# Fitting a helical minibinder to a TrmB domain protein

How do you cover an oily patch of protein surface when charged and polar groups sit right beside it? Burying hydrocarbon usually pays, but taking water from a polar group without offering it a partner is costly. That is the problem posed by our target, a transcription regulator TrmB N-terminal domain-containing protein.

Here is the target sequence: MAKRVYIADMEKALKEGKKPIELLNVILGFLNFKPIEIKIYNLLLNSSLTIKQIQNLLNLSERTIRKYIRRLDQEGFIIKKVEEGKRLKYVYTAVPVQEAWKKVKRKIQEILDETTRVLK

And here is our starting binder, 78 residues long: ENILERLKKAYRKLKRTAKKYGPTKDAFIAGTLAEKVIVLGNFLEKNDITSKEVLDWFSDVSNRFIDMINIIIKKLEQ

Co-folded model of the target and the binder:
């Protein structure tokens, strides 16, 4: 009895968790995020990383990584945190998928509202 | 008939109407956006998305696009 309930809930959670991430990536493309920007977002879902760590993982220049990070941050898909250690350093992490999905829905609604306004 | 098919029908009518009466900036903008919503709808259908939140949101977006397309079609026919 209890085992059957847990298995069903796990299957639902796995299906919904995978599908929301895949949907979000499609929608980031819809909002004209470049494939590399989407890749950075997905990397930051899994780990909090410094610019240097992202550079090493992607084999791209600091200037290039900072450019993509700036856009993702400005659009609200990543956040900068201070990580304490021997020195203060900034790490970046992705906004959780559910929060990012809420932002994407709002951005699409804004496009609809602006288009309706212009057409009047 | 489901909401995605209704949106596709509205989009096809918009394209035919714009071709017949001459395209406008409004028709081009609406057509481009409708194409993007259709791509999203095809993704939801292909992947068997069952989340009520997602499907309700898509239905609302699609209905708003259908209404907008119908307004533009009527303008083109004037």
């Amino acid at each position: 009895m209890a085992k059957r309930v847990y298995i069903a809930d796990m299957e639902k959670a796995l299906k919904e968790g995978k599908k929301p991430i895949e949907l979000l990536n499609v929608i980031l493309g819809f909002l004209n995020f470049k494939p590399i920007e989407i890749k950075i977002y997905n990397l930051l879902l899994n780990s909090s990383l410094t610019i240097k760590q992202i550079q090493n993982l992607l084999n791209l220049s600091e200037r290039t990584i900072r450019k993509y990070i700036r856009r993702l941050d400005q659009e609200g898909f990543i956040i900068k945190k201070v990580e304490e250690g021997k020195r203060l350093k900034y790490v970046y992490t992705a906004v959780p998928v559910q929060e990012a999905w809420k932002k994407v829905k709002r951005k699409i609604q804004e496009i609809l509202d602006e288009t309706t306004r212009v057409l009047k | 008939e489901n909401i995605l098919e209704r949106l596709k029908k509205a989009y096809r009518k918009l394209k035919r109407t714009a071709k017949k009466y001459g395209p406008t900036k409004d028709a081009f903008i609406a057509g481009t956006l409708a194409e993007k919503v259709i791509v999203l709808g095809n993704f939801l259908e292909k992947n068997d998305i069952t989340s009520k939140e997602v499907l309700d949101w898509f239905s609302d977006v699609s209905n708003r696009f259908i209404d907008m397309i119908n307004i533009i079609i009527k303008k083109l026919e004037q």

Every structure and outcome here is a computed prediction, untested by experiment.

The binder's second helix meets target residues including L23, V26, I27 and F30, while its third follows the target helix from W101 to L119. At each step, we make a swap in the running best and compare the two.

## Step 1: R64N

We begin on helix 3, where binder R64 hydrogen-bonds to target Q109, rests against L112 and forms a salt bridge with D113. Asparagine here weakens predicted binding, so we keep the starting design.

The variant cannot be placed reliably on the target. Asparagine is uncharged and much shorter, and may simply fail to reach those polar partners.

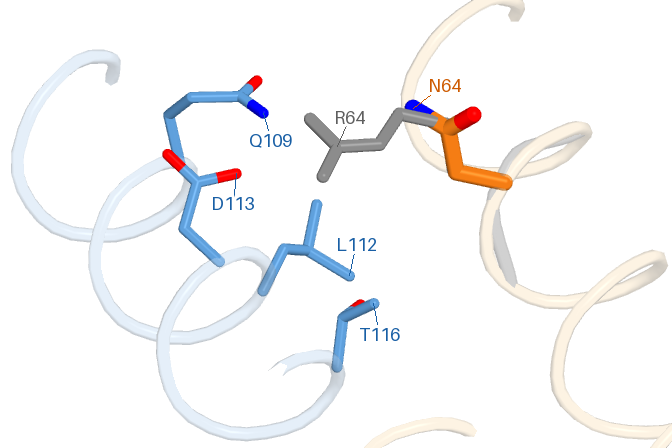
R64N is laid onto the earlier pose, with the old side chain gray, the new one orange, and target Q109, L112, D113 and T116 blue. The close-ups each come from a single predicted structure, whose polar contacts are dashed; the description keeps to bonds found in a majority of the models.

## Step 2: F43L

On helix 2, the ring of binder F43 lies across target E22, L23 and V26. After F43L, the modelled interface is plausibly less stable, and phenylalanine stays.

No trustworthy bound arrangement emerges. Leucine is hydrophobic too, so the ring's breadth or shape probably matters.

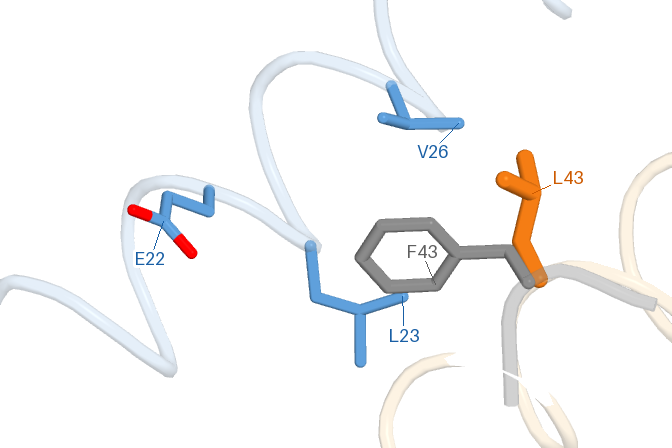
F43L is shown beside target E22, L23 and V26.

## Step 3: W57D

Binder W57, on helix 3, nestles against target W101, K105 and I108. From what the model says, aspartate here likely diminishes binding, so we leave it behind.

The binder's placement becomes uncertain. Presumably a small acid cannot replace a broad ring on this largely nonpolar surface.

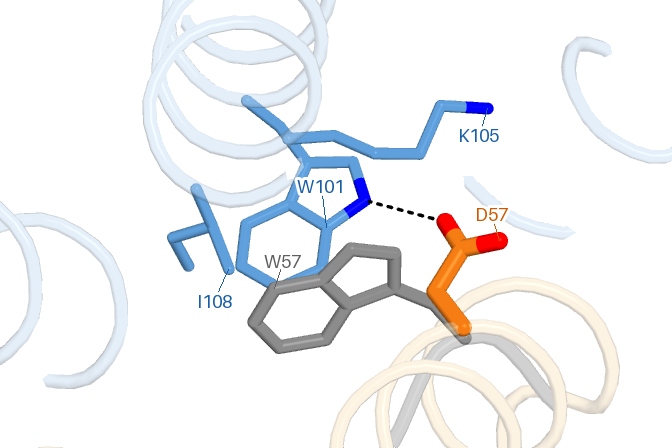
W57D appears with target W101, K105 and I108.

## Step 4: V37T

Binder V37, on helix 2, only grazes target F30. In the V37T variant, predicted binding is stronger than in the running best, and we carry it forward.

Threonine has nearly valine's shape and grazes F30 too. Elsewhere, binder E53 gains a hydrogen bond to target W101, and binder W57 reaches target I27. The helices may settle a little differently, though the local contact does not explain why.

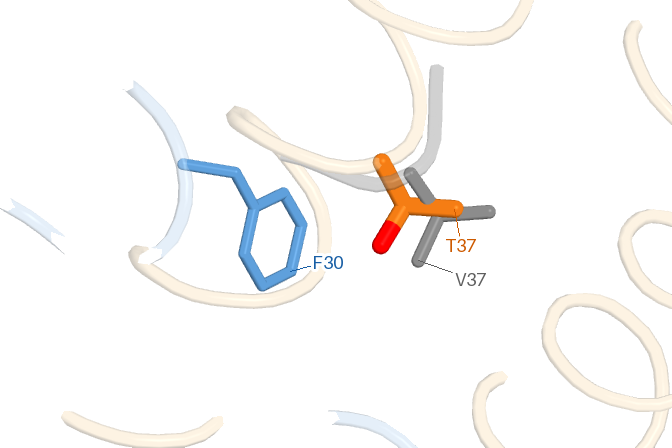
V37T is shown next to target F30.

## Step 5: L33A

A turn away, binder L33 now sits against target F30 and I111. Swap in alanine and we get a far weaker predicted binder, so leucine remains.

The model finds no dependable fit. Leucine bridges two target helices, a gap that a methyl group probably cannot fill.

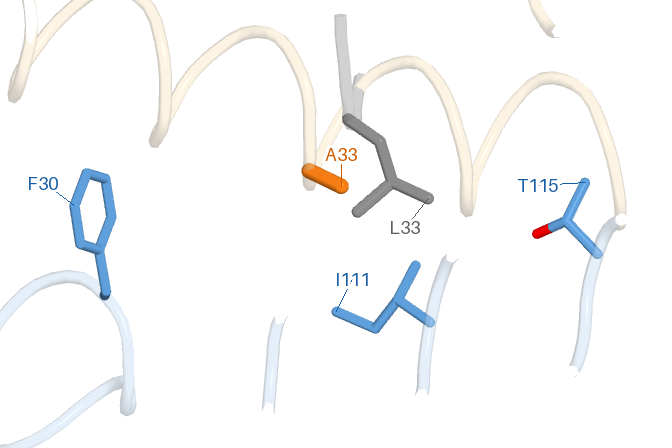
L33A appears among target F30, I111 and T115.

## Step 6: F43D

Back at binder F43, aspartate replaces the ring covering target E22, L23 and V26. The predicted effect is strongly unfavorable, and we drop the swap.

The complex is too uncertain to read contacts from. Losing the ring likely costs packing, and a short acid near target E22 may add repulsion.

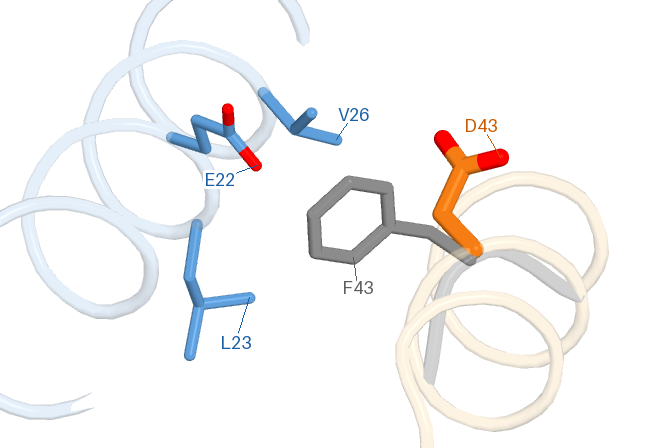
F43D is laid onto the earlier pose beside target E22, L23 and V26.

## Step 7: R64Q

In the running best, binder R64 leans on target L112 and D113, pairing its charge with the latter. Glutamine here strengthens predicted binding, and joins T37 in the running best.

Q64 gives up the salt bridge, keeps L112 and hydrogen-bonds to target Q109. So the positive charge appears dispensable. Glutamine is one methylene longer than asparagine, and that reach may explain their opposite outcomes.

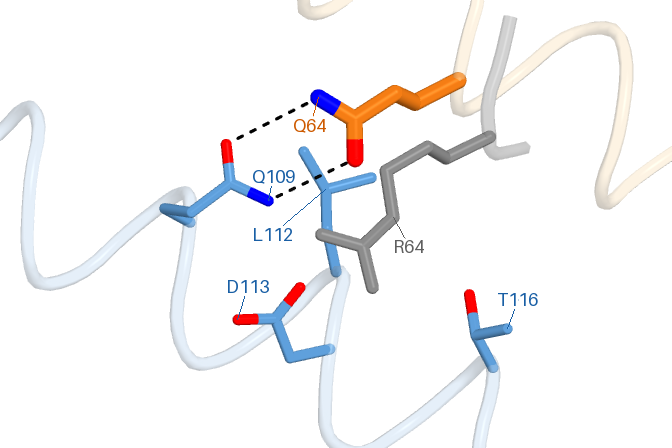
R64Q is shown with target Q109, L112, D113 and T116.

## Step 8: I49R

Binder I49, in the loop between helices 2 and 3, just brushes target A13. With arginine there, the modelled interface is plausibly less stable, so we keep isoleucine.

R49 makes only glancing contact with target E16, and binder N47 loses a hydrogen bond to target K19. The swap may disturb this corner without earning a salt bridge in return.

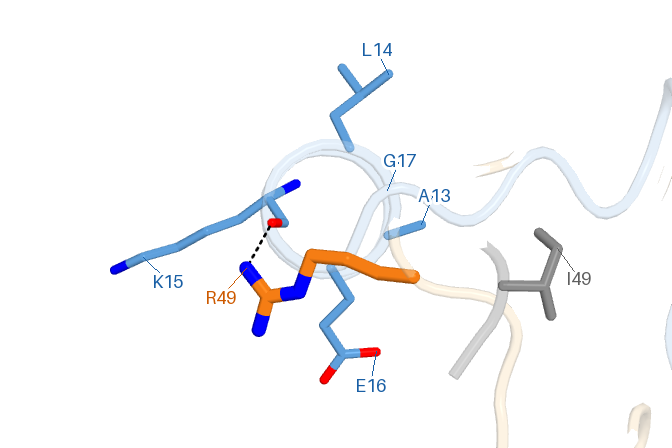
I49R appears beside the target stretch from A13 to G17.

## Step 9: F43M

Now methionine replaces binder F43 over target E22, L23 and V26. The model says this likely diminishes binding a great deal, and the running best stands.

M43 retains only V26. Binder L33 also leaves target F30, and binder N47 loses its bond to target K19. As with leucine, being oily seems insufficient without the flat ring.

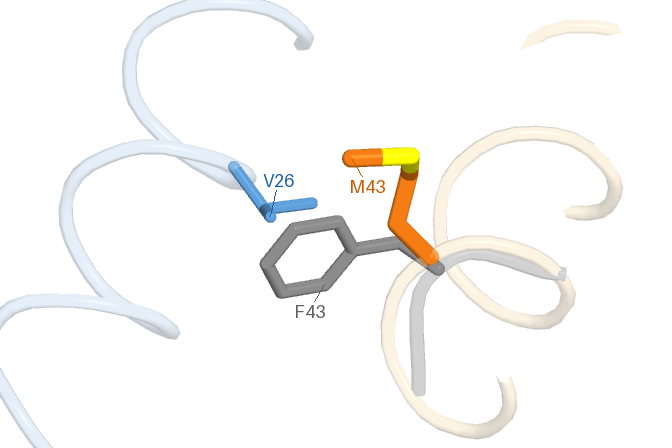
F43M is shown near target V26, with the old binder laid onto the new pose.

## Step 10: L44E

Next door on helix 2, binder L44 lightly touches target L23. In the L44E variant, computed binding is far weaker than in the running best, so we discard it.

E44 finds no lasting partner on the target, and the binder docks differently. Even a light contact may mark a place too nonpolar for a charge.

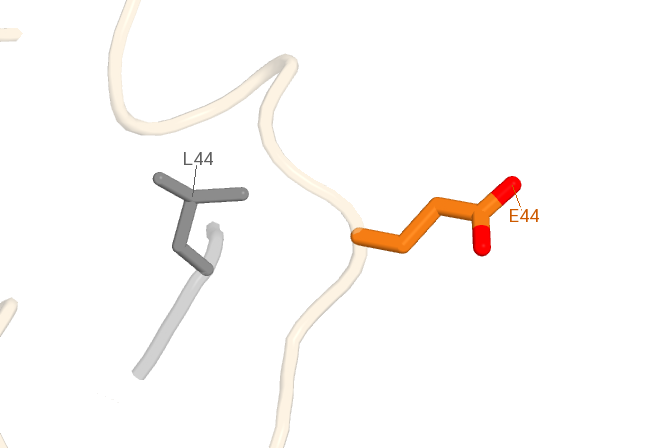
L44E is shown with the old binder laid onto the new pose and no target residue near enough to draw.

## Step 11: M68W

Binder M68, on helix 3, fits against target L112, T115 and L119. Swap in tryptophan and the design ends up a much weaker predicted binder, so methionine stays.

W68 keeps T115 and L119 but loses L112. The binder shifts, parting its L33 from target F30 and its N47 from target K19. The rigid double ring is probably too bulky here.

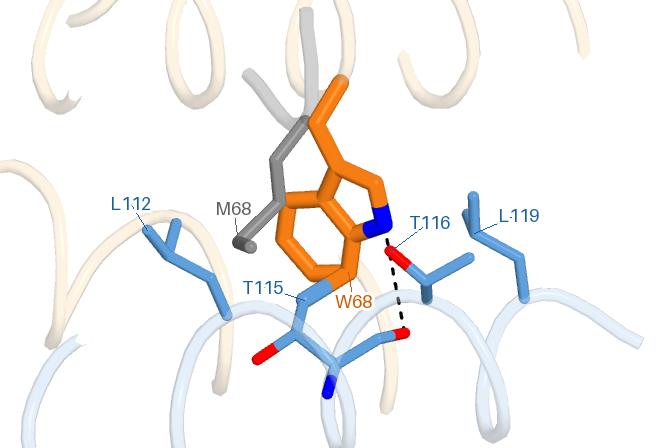
M68W appears with target L112, T115, T116 and L119.

## Step 12: F43E

We return to binder F43, against target E22, L23 and V26, with glutamate. The predicted effect is unfavorable, and we retain the ring.

E43 holds only V26, and the bond from binder N47 to target K19 disappears. Lost ring coverage could account for all these F43 results, but the contacts do not clearly explain why glutamate and leucine cost less than aspartate and methionine.

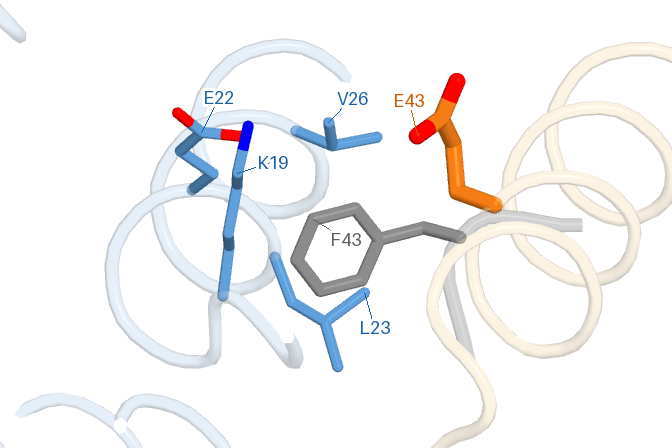
F43E is shown with target K19, E22, L23 and V26.

## Step 13: F65D

Binder F65, on helix 3, rests on target L112. Aspartate at this position greatly weakens predicted binding and is not kept.

No reliable docking is found. A likely cause is the price of burying a carboxylate beside leucine.

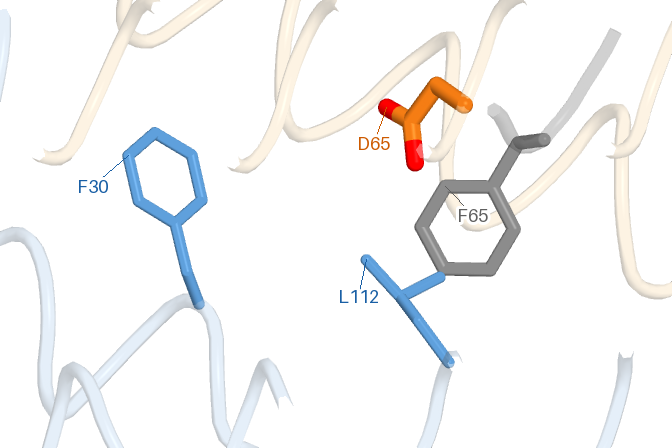
F65D appears beside target F30 and L112.

## Step 14: L40I

On helix 2, binder L40 contacts target V26 and I27. After L40I, the modelled interface is plausibly more stable, giving us a new running best.

I40 keeps I27 and trades V26 for F30. Isoleucine is the same size but branches nearer the backbone, which may suit this surface's contour better.

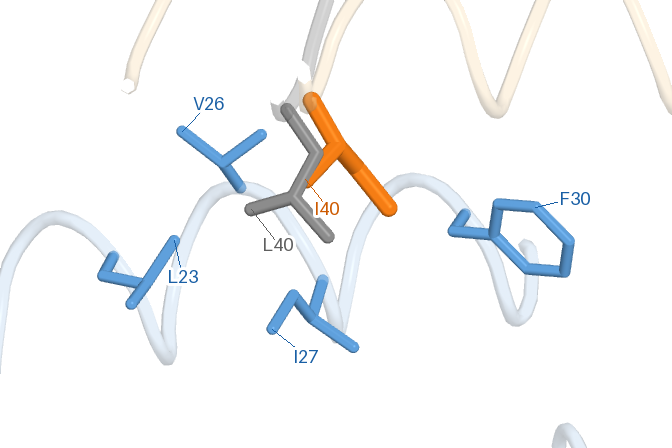
L40I is shown against target L23, V26, I27 and F30.

## Step 15: Q64L

Binder Q64 hydrogen-bonds to target Q109 and lies against L112. According to the model, leucine here likely diminishes binding sharply, so glutamine remains.

We get no credible placement. Leucine's side chain cannot hydrogen-bond, and together with arginine, asparagine and glutamine, it suggests that this position needs both reach and a polar tip.

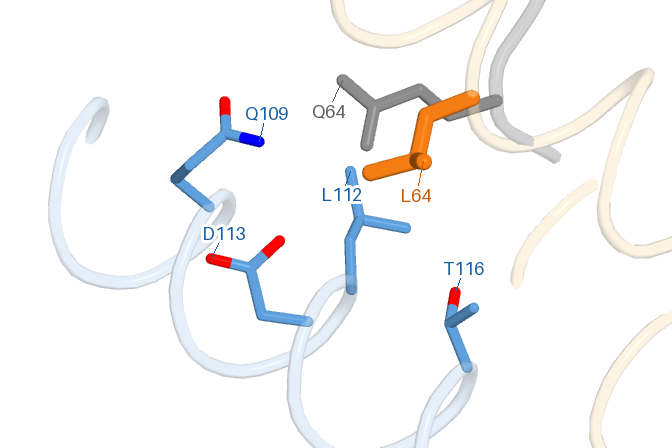
Q64L appears with target Q109, L112, D113 and T116.

## Step 16: E53R

Early in helix 3, binder E53 hydrogen-bonds to target W101 and forms a salt bridge with K105. In the E53R variant, predicted binding is far weaker than in the running best, and glutamate stays.

R53 has no consistent target contact, and binder V54 loses its hold on target L23 and W101. Reversing the charge probably turns attraction to K105 into repulsion, loosening the neighboring packing.

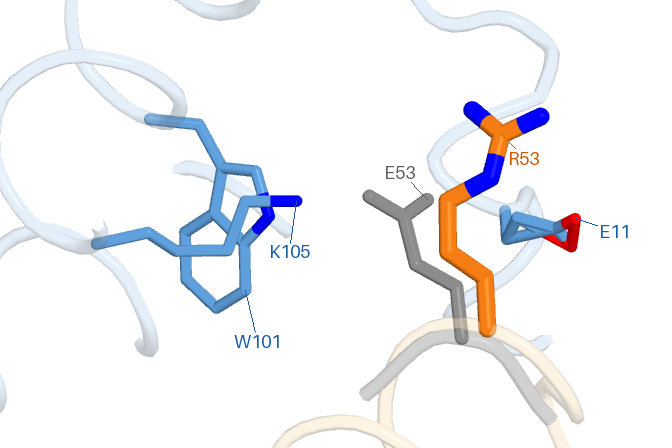
E53R is shown with target E11, W101 and K105.

## Step 17: F65V

Binder F65 now touches both target F30 and L112. Swap in valine and we have a stronger predicted binder, which we keep.

V65 only skims L112, but binder M68 gains contact with that residue, and binder L33 moves from target I111 to T115. A smaller side chain may let its neighbors settle while, unlike aspartate, keeping the area nonpolar.

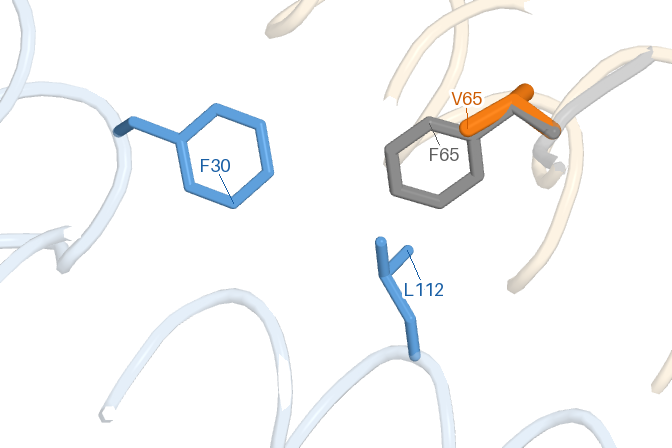
F65V appears beside target F30 and L112.

## V37T+L40I+R64Q+F65V

The best design in this series carries these four swaps. Its predicted binding is far better than the start's, and its interface is modelled with confidence.

Here is its sequence: ENILERLKKAYRKLKRTAKKYGPTKDAFIAGTLAEKTIVIGNFLEKNDITSKEVLDWFSDVSNQVIDMINIIIKKLEQ

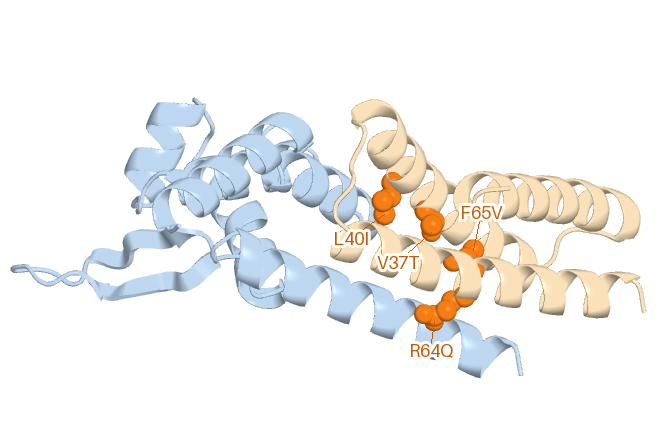
The final complex has the target in pale blue and the binder in pale orange, with the side chains of V37T+L40I+R64Q+F65V as orange spheres.

So what does this target want? The predictions favor a shaped hydrophobic face. On binder helix 2, that means leucine at 33 against target F30 and T115, isoleucine at 40 against I27 and F30, and phenylalanine at 43 across E22, L23 and V26. On helix 3, it means tryptophan at 57 against target I27, W101, K105 and I108, and flexible methionine at 68 against L112, T115 and L119.

Beside that face, they favor matched polar partners: an acid at binder 53 for target W101 and K105, and a long polar side chain at binder 64, preferably glutamine, for target Q109. Lightly touching binder positions count too, with threonine preferred at 37 and valine at 65. Binder D26, K36, V54, V61, I72 and K75 also contact the target, but no swap here tests them.

Finally, the predictions argue against acids at binder 43, 44, 57 or 65, arginine at 49 or 53, and a short or purely oily side chain at 64. They also disfavor trimming 33 to alanine, crowding 68 with tryptophan, or giving up the ring at 43.